User: The target is the bacterial endoribonuclease YoeB: MNLAFTPTGWDDLNYWADRDRATYKKVRVLLKEVVRTPFEGTGKPEPLKYQLGNVWSRRITQEHRLVYAVEDEQIVVLAARFHYGE

The starting nanobody, numbered sequentially, is: QVQLVESGGGVVQPGRSLRLSCAASGFTVRNYSMGWYRQAPGKQRELVATIFAIADYTNYADSVKGRFTISRDNSKNTMYLQMNSLKPEDTAVYYCAKMAGILGEEIDYWGQGTQVTVSS

Backbone model:
Amino acid sequence: MNLAFTPTGWDDLNYWADRDRATYKKVRVLLKEVVRTPFEGTGKPEPLKYQLGNVWSRRITQEHRLVYAVEDEQIVVLAARFHYGE
Amino acid sequence: QVQLVESGGGVVQPGRSLRLSCAASGFTVRNYSMGWYRQAPGKQRELVATIFAIADYTNYADSVKGRFTISRDNSKNTMYLQMNSLKPEDTAVYYCAKMAGILGEEIDYWGQGTQVTVSS
């Protein structure tokens, strides 16, 4: 299963790579798990209730989550950092 | 003060197109996940399409994929649903919804709905 990034997801991954090596490594471990087992694993994988069952989150830290969409041929990383937006 | 007003419904023949609009006030549509839902008589309200605030990711129910397109125009603070190749099974009241929370964990506002009827 291929791994794809939206611009936001890519920027979030690089944010951690540039600023917090421990969090970056945790995101990488989660991404390897997501590709292998999209719906099970560490970080309490949960589907987003008001999507069509294919958008999921996992905890990176207490504050930050990995948000991804599971598609037929790929995983699309939507975000890997908390965004304070209202 | 948050208000969602749907428009663009009507009676059309199978195979025709309609464009629904959801005019929003009291919030900026760009900052929130939003969706279109529909409810046919005697059935539960079902999700049709969503646009996710993060990355503008769009998602569609299998029954409408390839025929319907969700979009929004931030300059008009309006969300749209372009419905092509309409079928009698698409007959329903269509509602727009604003989601709350960073992950869109809940729906906090609904529009009043607009009727779409597809019949010969």

Model: Every structure and effect on binding here is a computed prediction, not a measurement.

User: What's the binding verdict on the binder edits Y32R and T50N?

Model: Indifferent: no real change is predicted. In CDR1, R32 rests against target E86, which tyrosine only grazed. In CDR2, N50 trades a hydrogen bond with target Q51 for one with the target's L52 backbone, perhaps an even exchange.

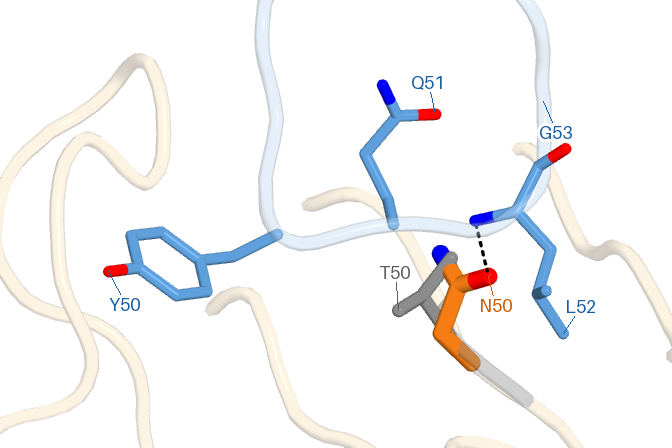
T50N near target Q51 and L52, with the old side chain gray, the new one orange and target residues blue. Only one of the repeated predictions is pictured each time, with dashes for its possible hydrogen bonds; a bond that most other predictions lack is treated as absent in the text.

User: Do E106D and I107V in CDR3 compromise binding?

Model: No, predicted binding about matches the start. Both shorter side chains lose touch with target Y50, suggesting those contacts are dispensable here.

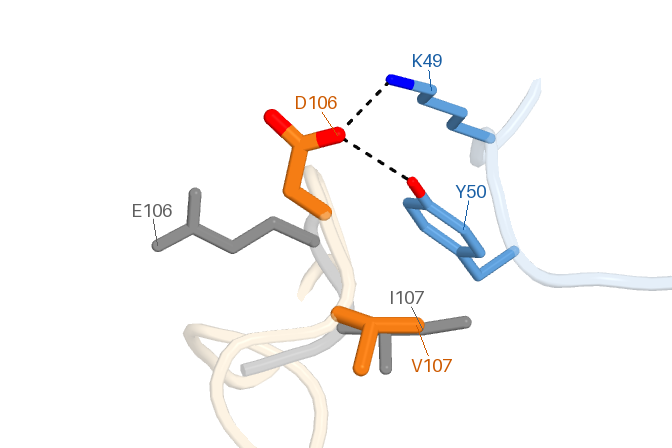
E106D and I107V beside target K49 and Y50.

User: If the binder carried F52Y, I102V and G104S, would binding get stronger?

Model: No, it is predicted to weaken. In CDR2, F52 lies against target L48, V67 and L78, whereas tyrosine meets V55 instead; its hydroxyl may suit that greasy patch poorly. The CDR3 edits also give up target F82 and a light touch on Y50, so the cause is unresolved.

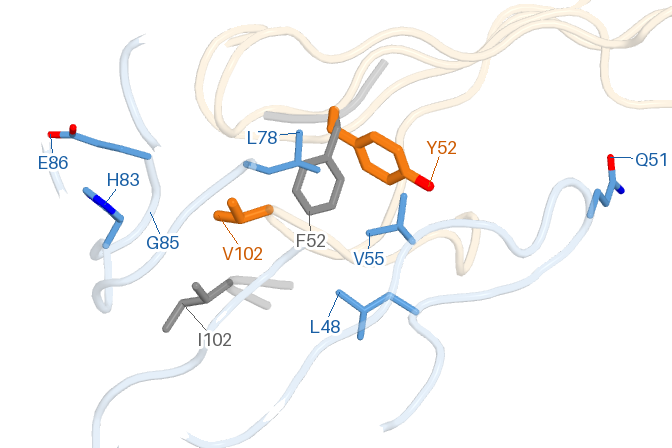
F52Y and I102V with target L48, V55, L78 and H83.

User: What's the verdict on F52L with E105D?

Model: Little change is expected. Leucine only skims the target, and CDR3 position 105 stays peripheral. New hydrogen bonds from binder Y37 and N59, to the target's Y50 backbone and Q51 respectively, may compensate.

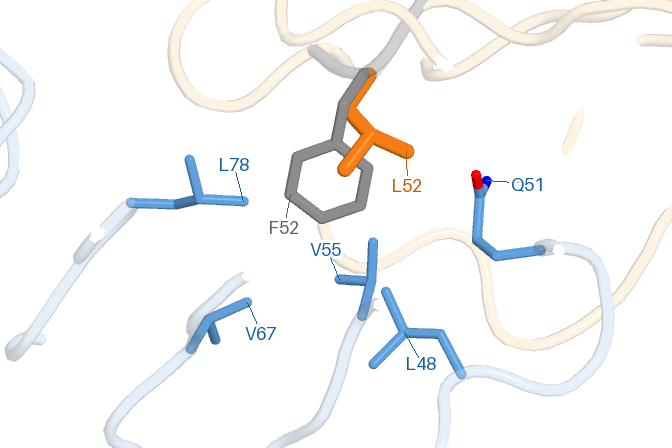
F52L among target L48, Q51, V67 and L78.

User: Does Y57A with E105D compromise binding?

Model: Yes, severely in the prediction. Y57 in CDR2 covers target A69 and L78 and hydrogen-bonds to E71. Alanine has neither ring nor hydroxyl, a plausible cause, but the variant cannot be placed reliably, so its contacts are unknown.

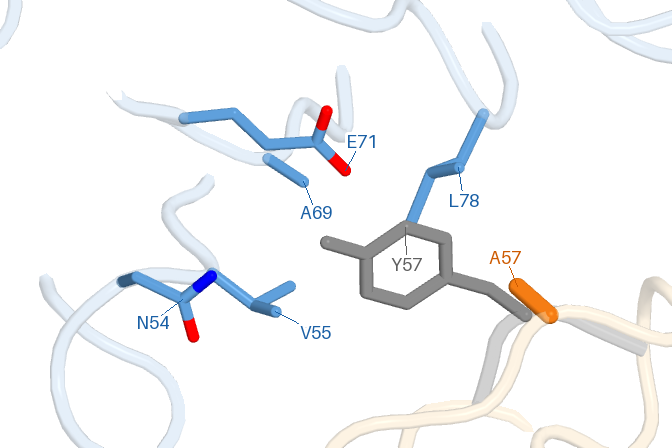
Y57A overlaid on the earlier pose, near target A69, E71 and L78.

User: Would Y57L with I102M strengthen binding?

Model: No, modelled binding weakens, and the binder's placement is uncertain. Leucine is hydrophobic but cannot hydrogen-bond to target E71, which may matter, as may changing the residue that meets target F82.

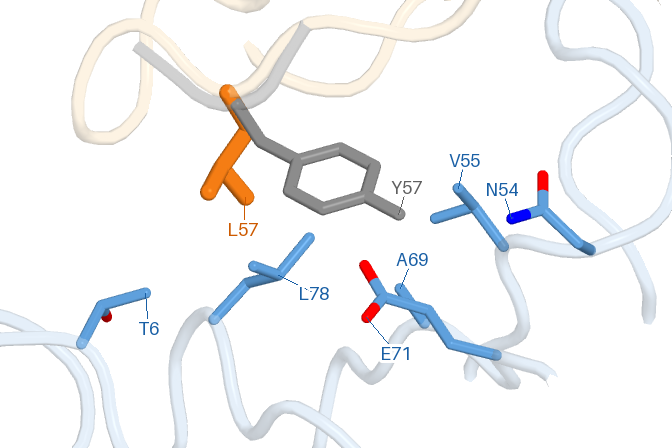
Y57L overlaid on the earlier pose, near target A69, E71 and L78.

User: How do F52H and E105F fare?

Model: Unfavorably: weaker binding is predicted. The more polar histidine keeps target L78 but loses L48 and V67. Binder F105 picks up target L48, apparently without making up the difference.

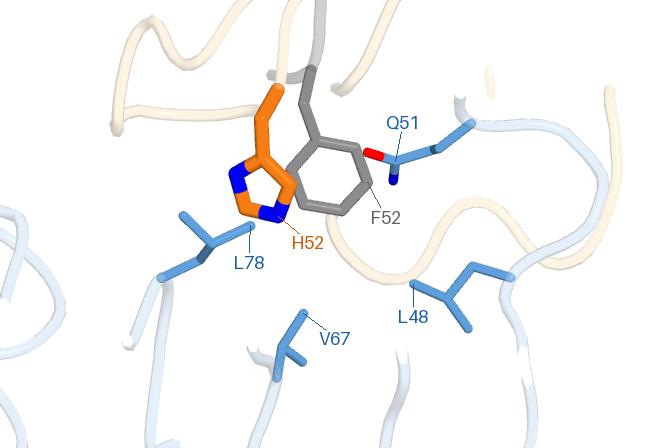
F52H among target L48, V67 and L78.

User: Do Y57K and I107V hurt binding?

Model: Yes, the computed loss is large, and no dependable arrangement emerges. I107V was tolerated in an earlier pair, so suspicion falls on Y57K. Lysine could in principle pair with target E71, but it offers no flat ring for A69 and L78.

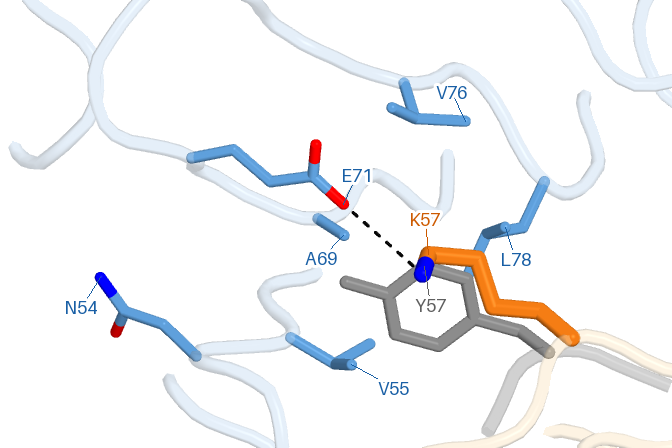
Y57K near target A69, E71 and L78.

User: With N31S, D56G and I102W, would binding get stronger?

Model: Yes, it is predicted to get much stronger. Where isoleucine met only target F82, W102 in CDR3 spreads across R65, V67, A79, R81, F82 and H83. Its broad ring plausibly suits these hydrophobic groups and arginine stems. Binder S31 in CDR1 eases off target E86, and CDR2 position 56 has no stable contact before or after. No edit is tested alone, and all three carry forward in the best design so far.

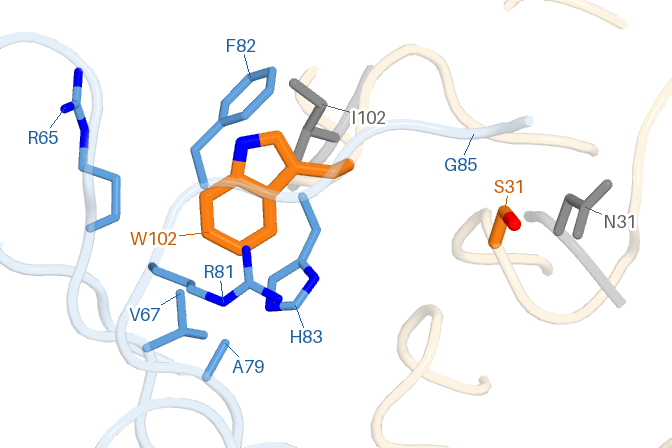
I102W and N31S with target R65, R81, F82, H83 and G85.

User: What's the verdict on F52S with Y57V?

Model: Unfavorable: far weaker predicted binding, with no trustworthy placement. Small side chains replace two CDR2 rings that together covered target L48, Q51, V55, V67, A69, E71 and L78, probably leaving much of that surface bare.

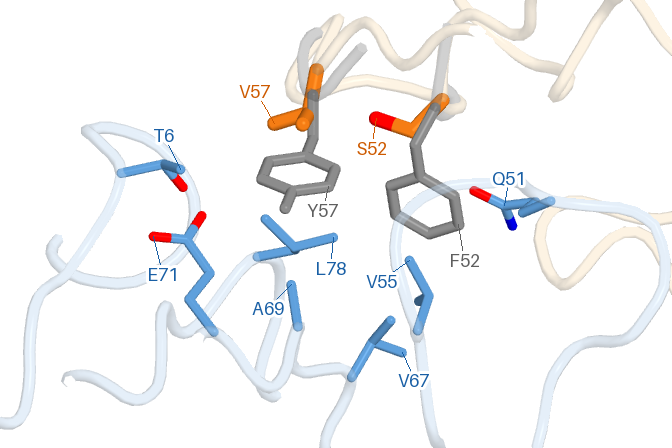
Y57V and F52S near target V67, A69, E71 and L78.

User: Do M99Y and E105Y in CDR3 compromise binding relative to the best design so far?

Model: No, they are a predicted improvement, and both carry forward. Y99 keeps methionine's contact with target Y50 and adds a hydrogen bond to its backbone. Y105 reaches target L48 and hydrogen-bonds to S57, where glutamate merely brushed Y50. Tyrosine's mix of ring and hydroxyl may help at either site. Meanwhile, binder T50 shifts its hydrogen bond from target Q51 to the L52 backbone.

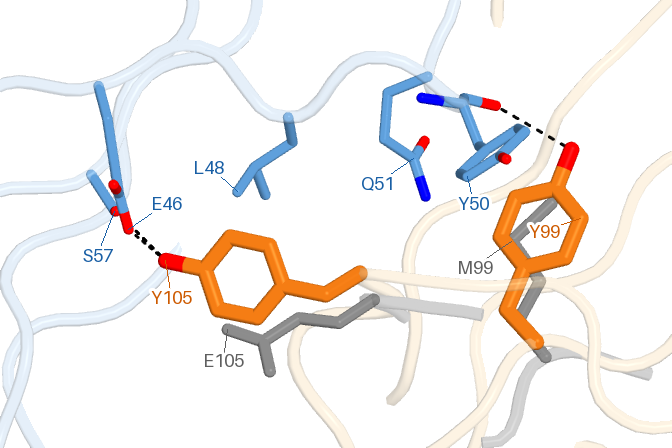
E105Y and M99Y with target L48, Y50 and S57.

User: Would adding S33N and E106S strengthen binding?

Model: Yes, stronger binding is expected, and both join the best design so far. Their own contacts don't explain it: N33 in CDR1 loses serine's hydrogen bond to target Q51, and position 106 still only grazes target Y50. The benefit may be indirect, as binder F52 regains target L48 and the binder's I54 backbone bonds to target T8.

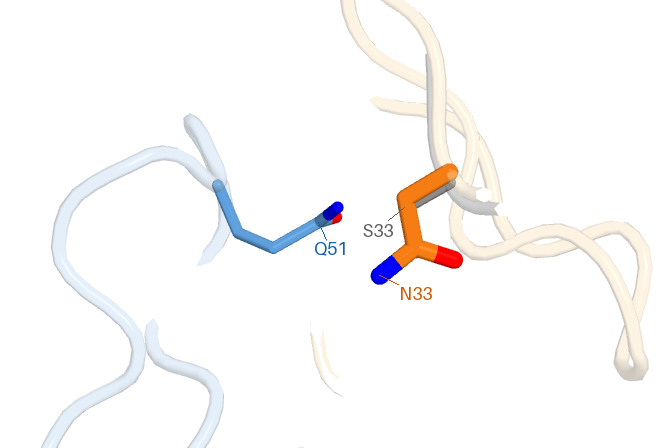
S33N beside target Q51.

User: How do T50S and W102F come out?

Model: Unfavorably: modelled binding is much weaker. Phenylalanine keeps most of tryptophan's partners but misses target R65 and R81. Serine hydrogen-bonds to target Q51 but gives up threonine's packing and its bond to the target's L52 backbone. Either reduction in size could be responsible.

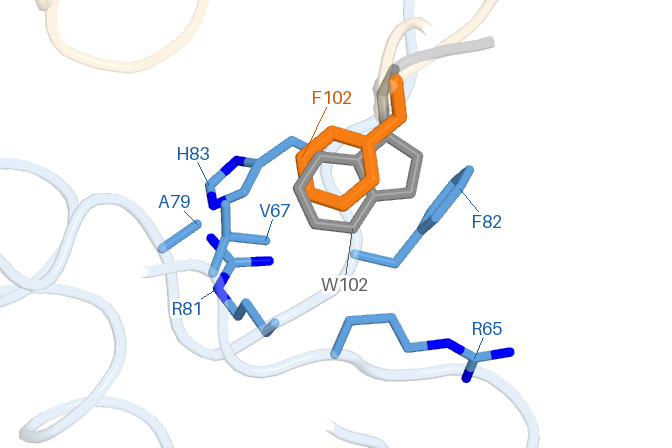
W102F among target R65, V67, R81 and F82.

User: Do A55Y and Y99F compromise binding?

Model: Yes, the predicted drop is large. Lacking a hydroxyl, F99 still touches target Y50 but loses the bond to its backbone. In CDR2, the bulkier Y55 keeps target T6 and swaps L78 for P7, while binder I54 loses its bond to target T8. Both missing hydrogen bonds may contribute.

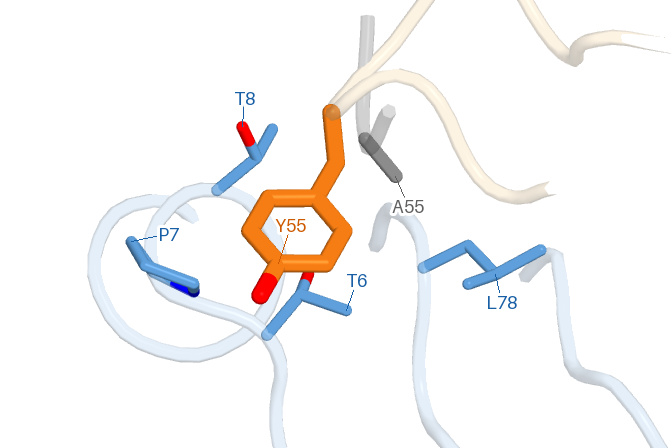
A55Y near target T6, P7, T8 and L78.

User: If the binder carried T28V, Y32V and L103M, would it bind more strongly?

Model: No, it is expected to bind far more weakly. In CDR1, position 28 has no lasting contact either way, and V32 retains little of tyrosine's contact with target G85. M103 in CDR3 sits more closely against target L48, R65 and V67, yet binder T50 loses its hold on target L52. The contacts don't clearly explain so large a drop.

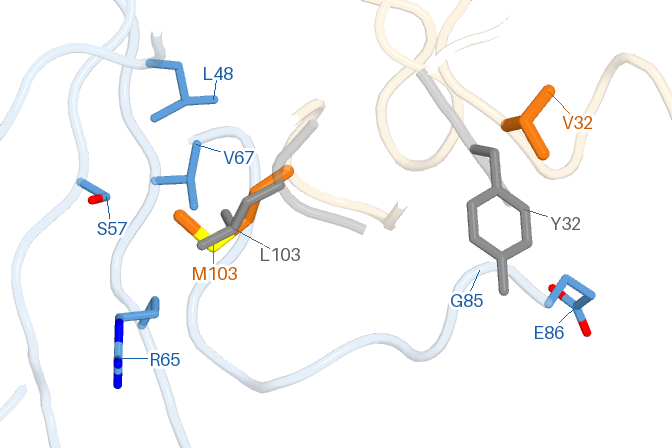
L103M and Y32V with target L48, R65, V67 and G85.

User: What's the verdict on Y57D, Y105R and I107T?

Model: Unfavorable: computed binding is far weaker, and the complex is too uncertain to read. Aspartate removes the ring and could repel target E71. The CDR3 edits also replace residues beside target Y50, though binder Y105 only brushes it in the best design so far.

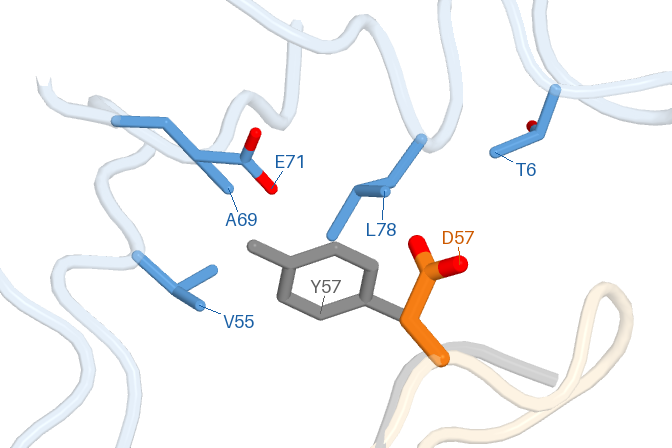
Y57D overlaid on the earlier pose, near target V55, A69, E71 and L78.

User: Does F52L with S106E compromise binding?

Model: Yes, heavily, according to the prediction. Leucine meets only target V55 in place of L48, Q51, V67 and L78, and E106 finds no stable partner. The hydrogen bonds to target L52 and T8 also vanish. F52L was tolerated alongside E105D in the starting design, so either its effect depends on its surroundings or restoring glutamate at 106 is costly.

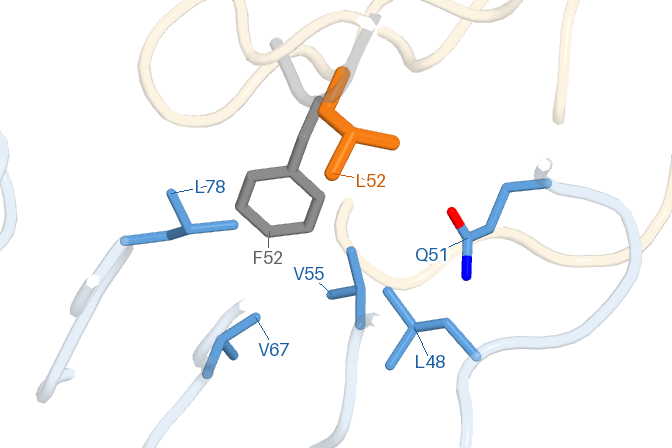
F52L among target L48, Q51, V55, V67 and L78.

User: Which design is best overall?

Model: The one carrying N31S, S33N, D56G, M99Y, I102W, E105Y and E106S, predicted to bind far better than the start, with a confidently modelled interface: QVQLVESGGGVVQPGRSLRLSCAASGFTVRSYNMGWYRQAPGKQRELVATIFAIAGYTNYADSVKGRFTISRDNSKNTMYLQMNSLKPEDTAVYYCAKYAGWLGYSIDYWGQGTQVTVSS

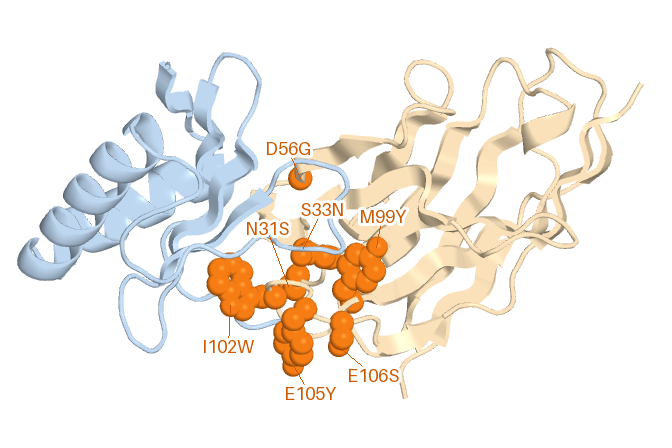
The final complex, with the target pale blue, the binder pale orange and side chains that differ from the start as orange spheres.

User: What does this target want from a binder?

Model: The predictions favor aromatic side chains on hydrophobic patches, supported by hydrogen bonds, though each position's role is inferred from grouped edits. In CDR2, that means F52 against target L48, V67 and L78, and Y57 covering target A69 and L78 while bonding to E71. Binder T50 and the I54 backbone add bonds to target L52 and T8, with a small alanine at binder position 55. In CDR3, they favor a broad W102 across the target surface from R65 to H83, and Y99 bonding to the target's Y50 backbone.

They argue most consistently against replacing binder Y57, since every variant that does so fares worse. They also caution against polar replacements at 52, bulk at 55, a smaller ring at 102 and losing the hydroxyl at 99.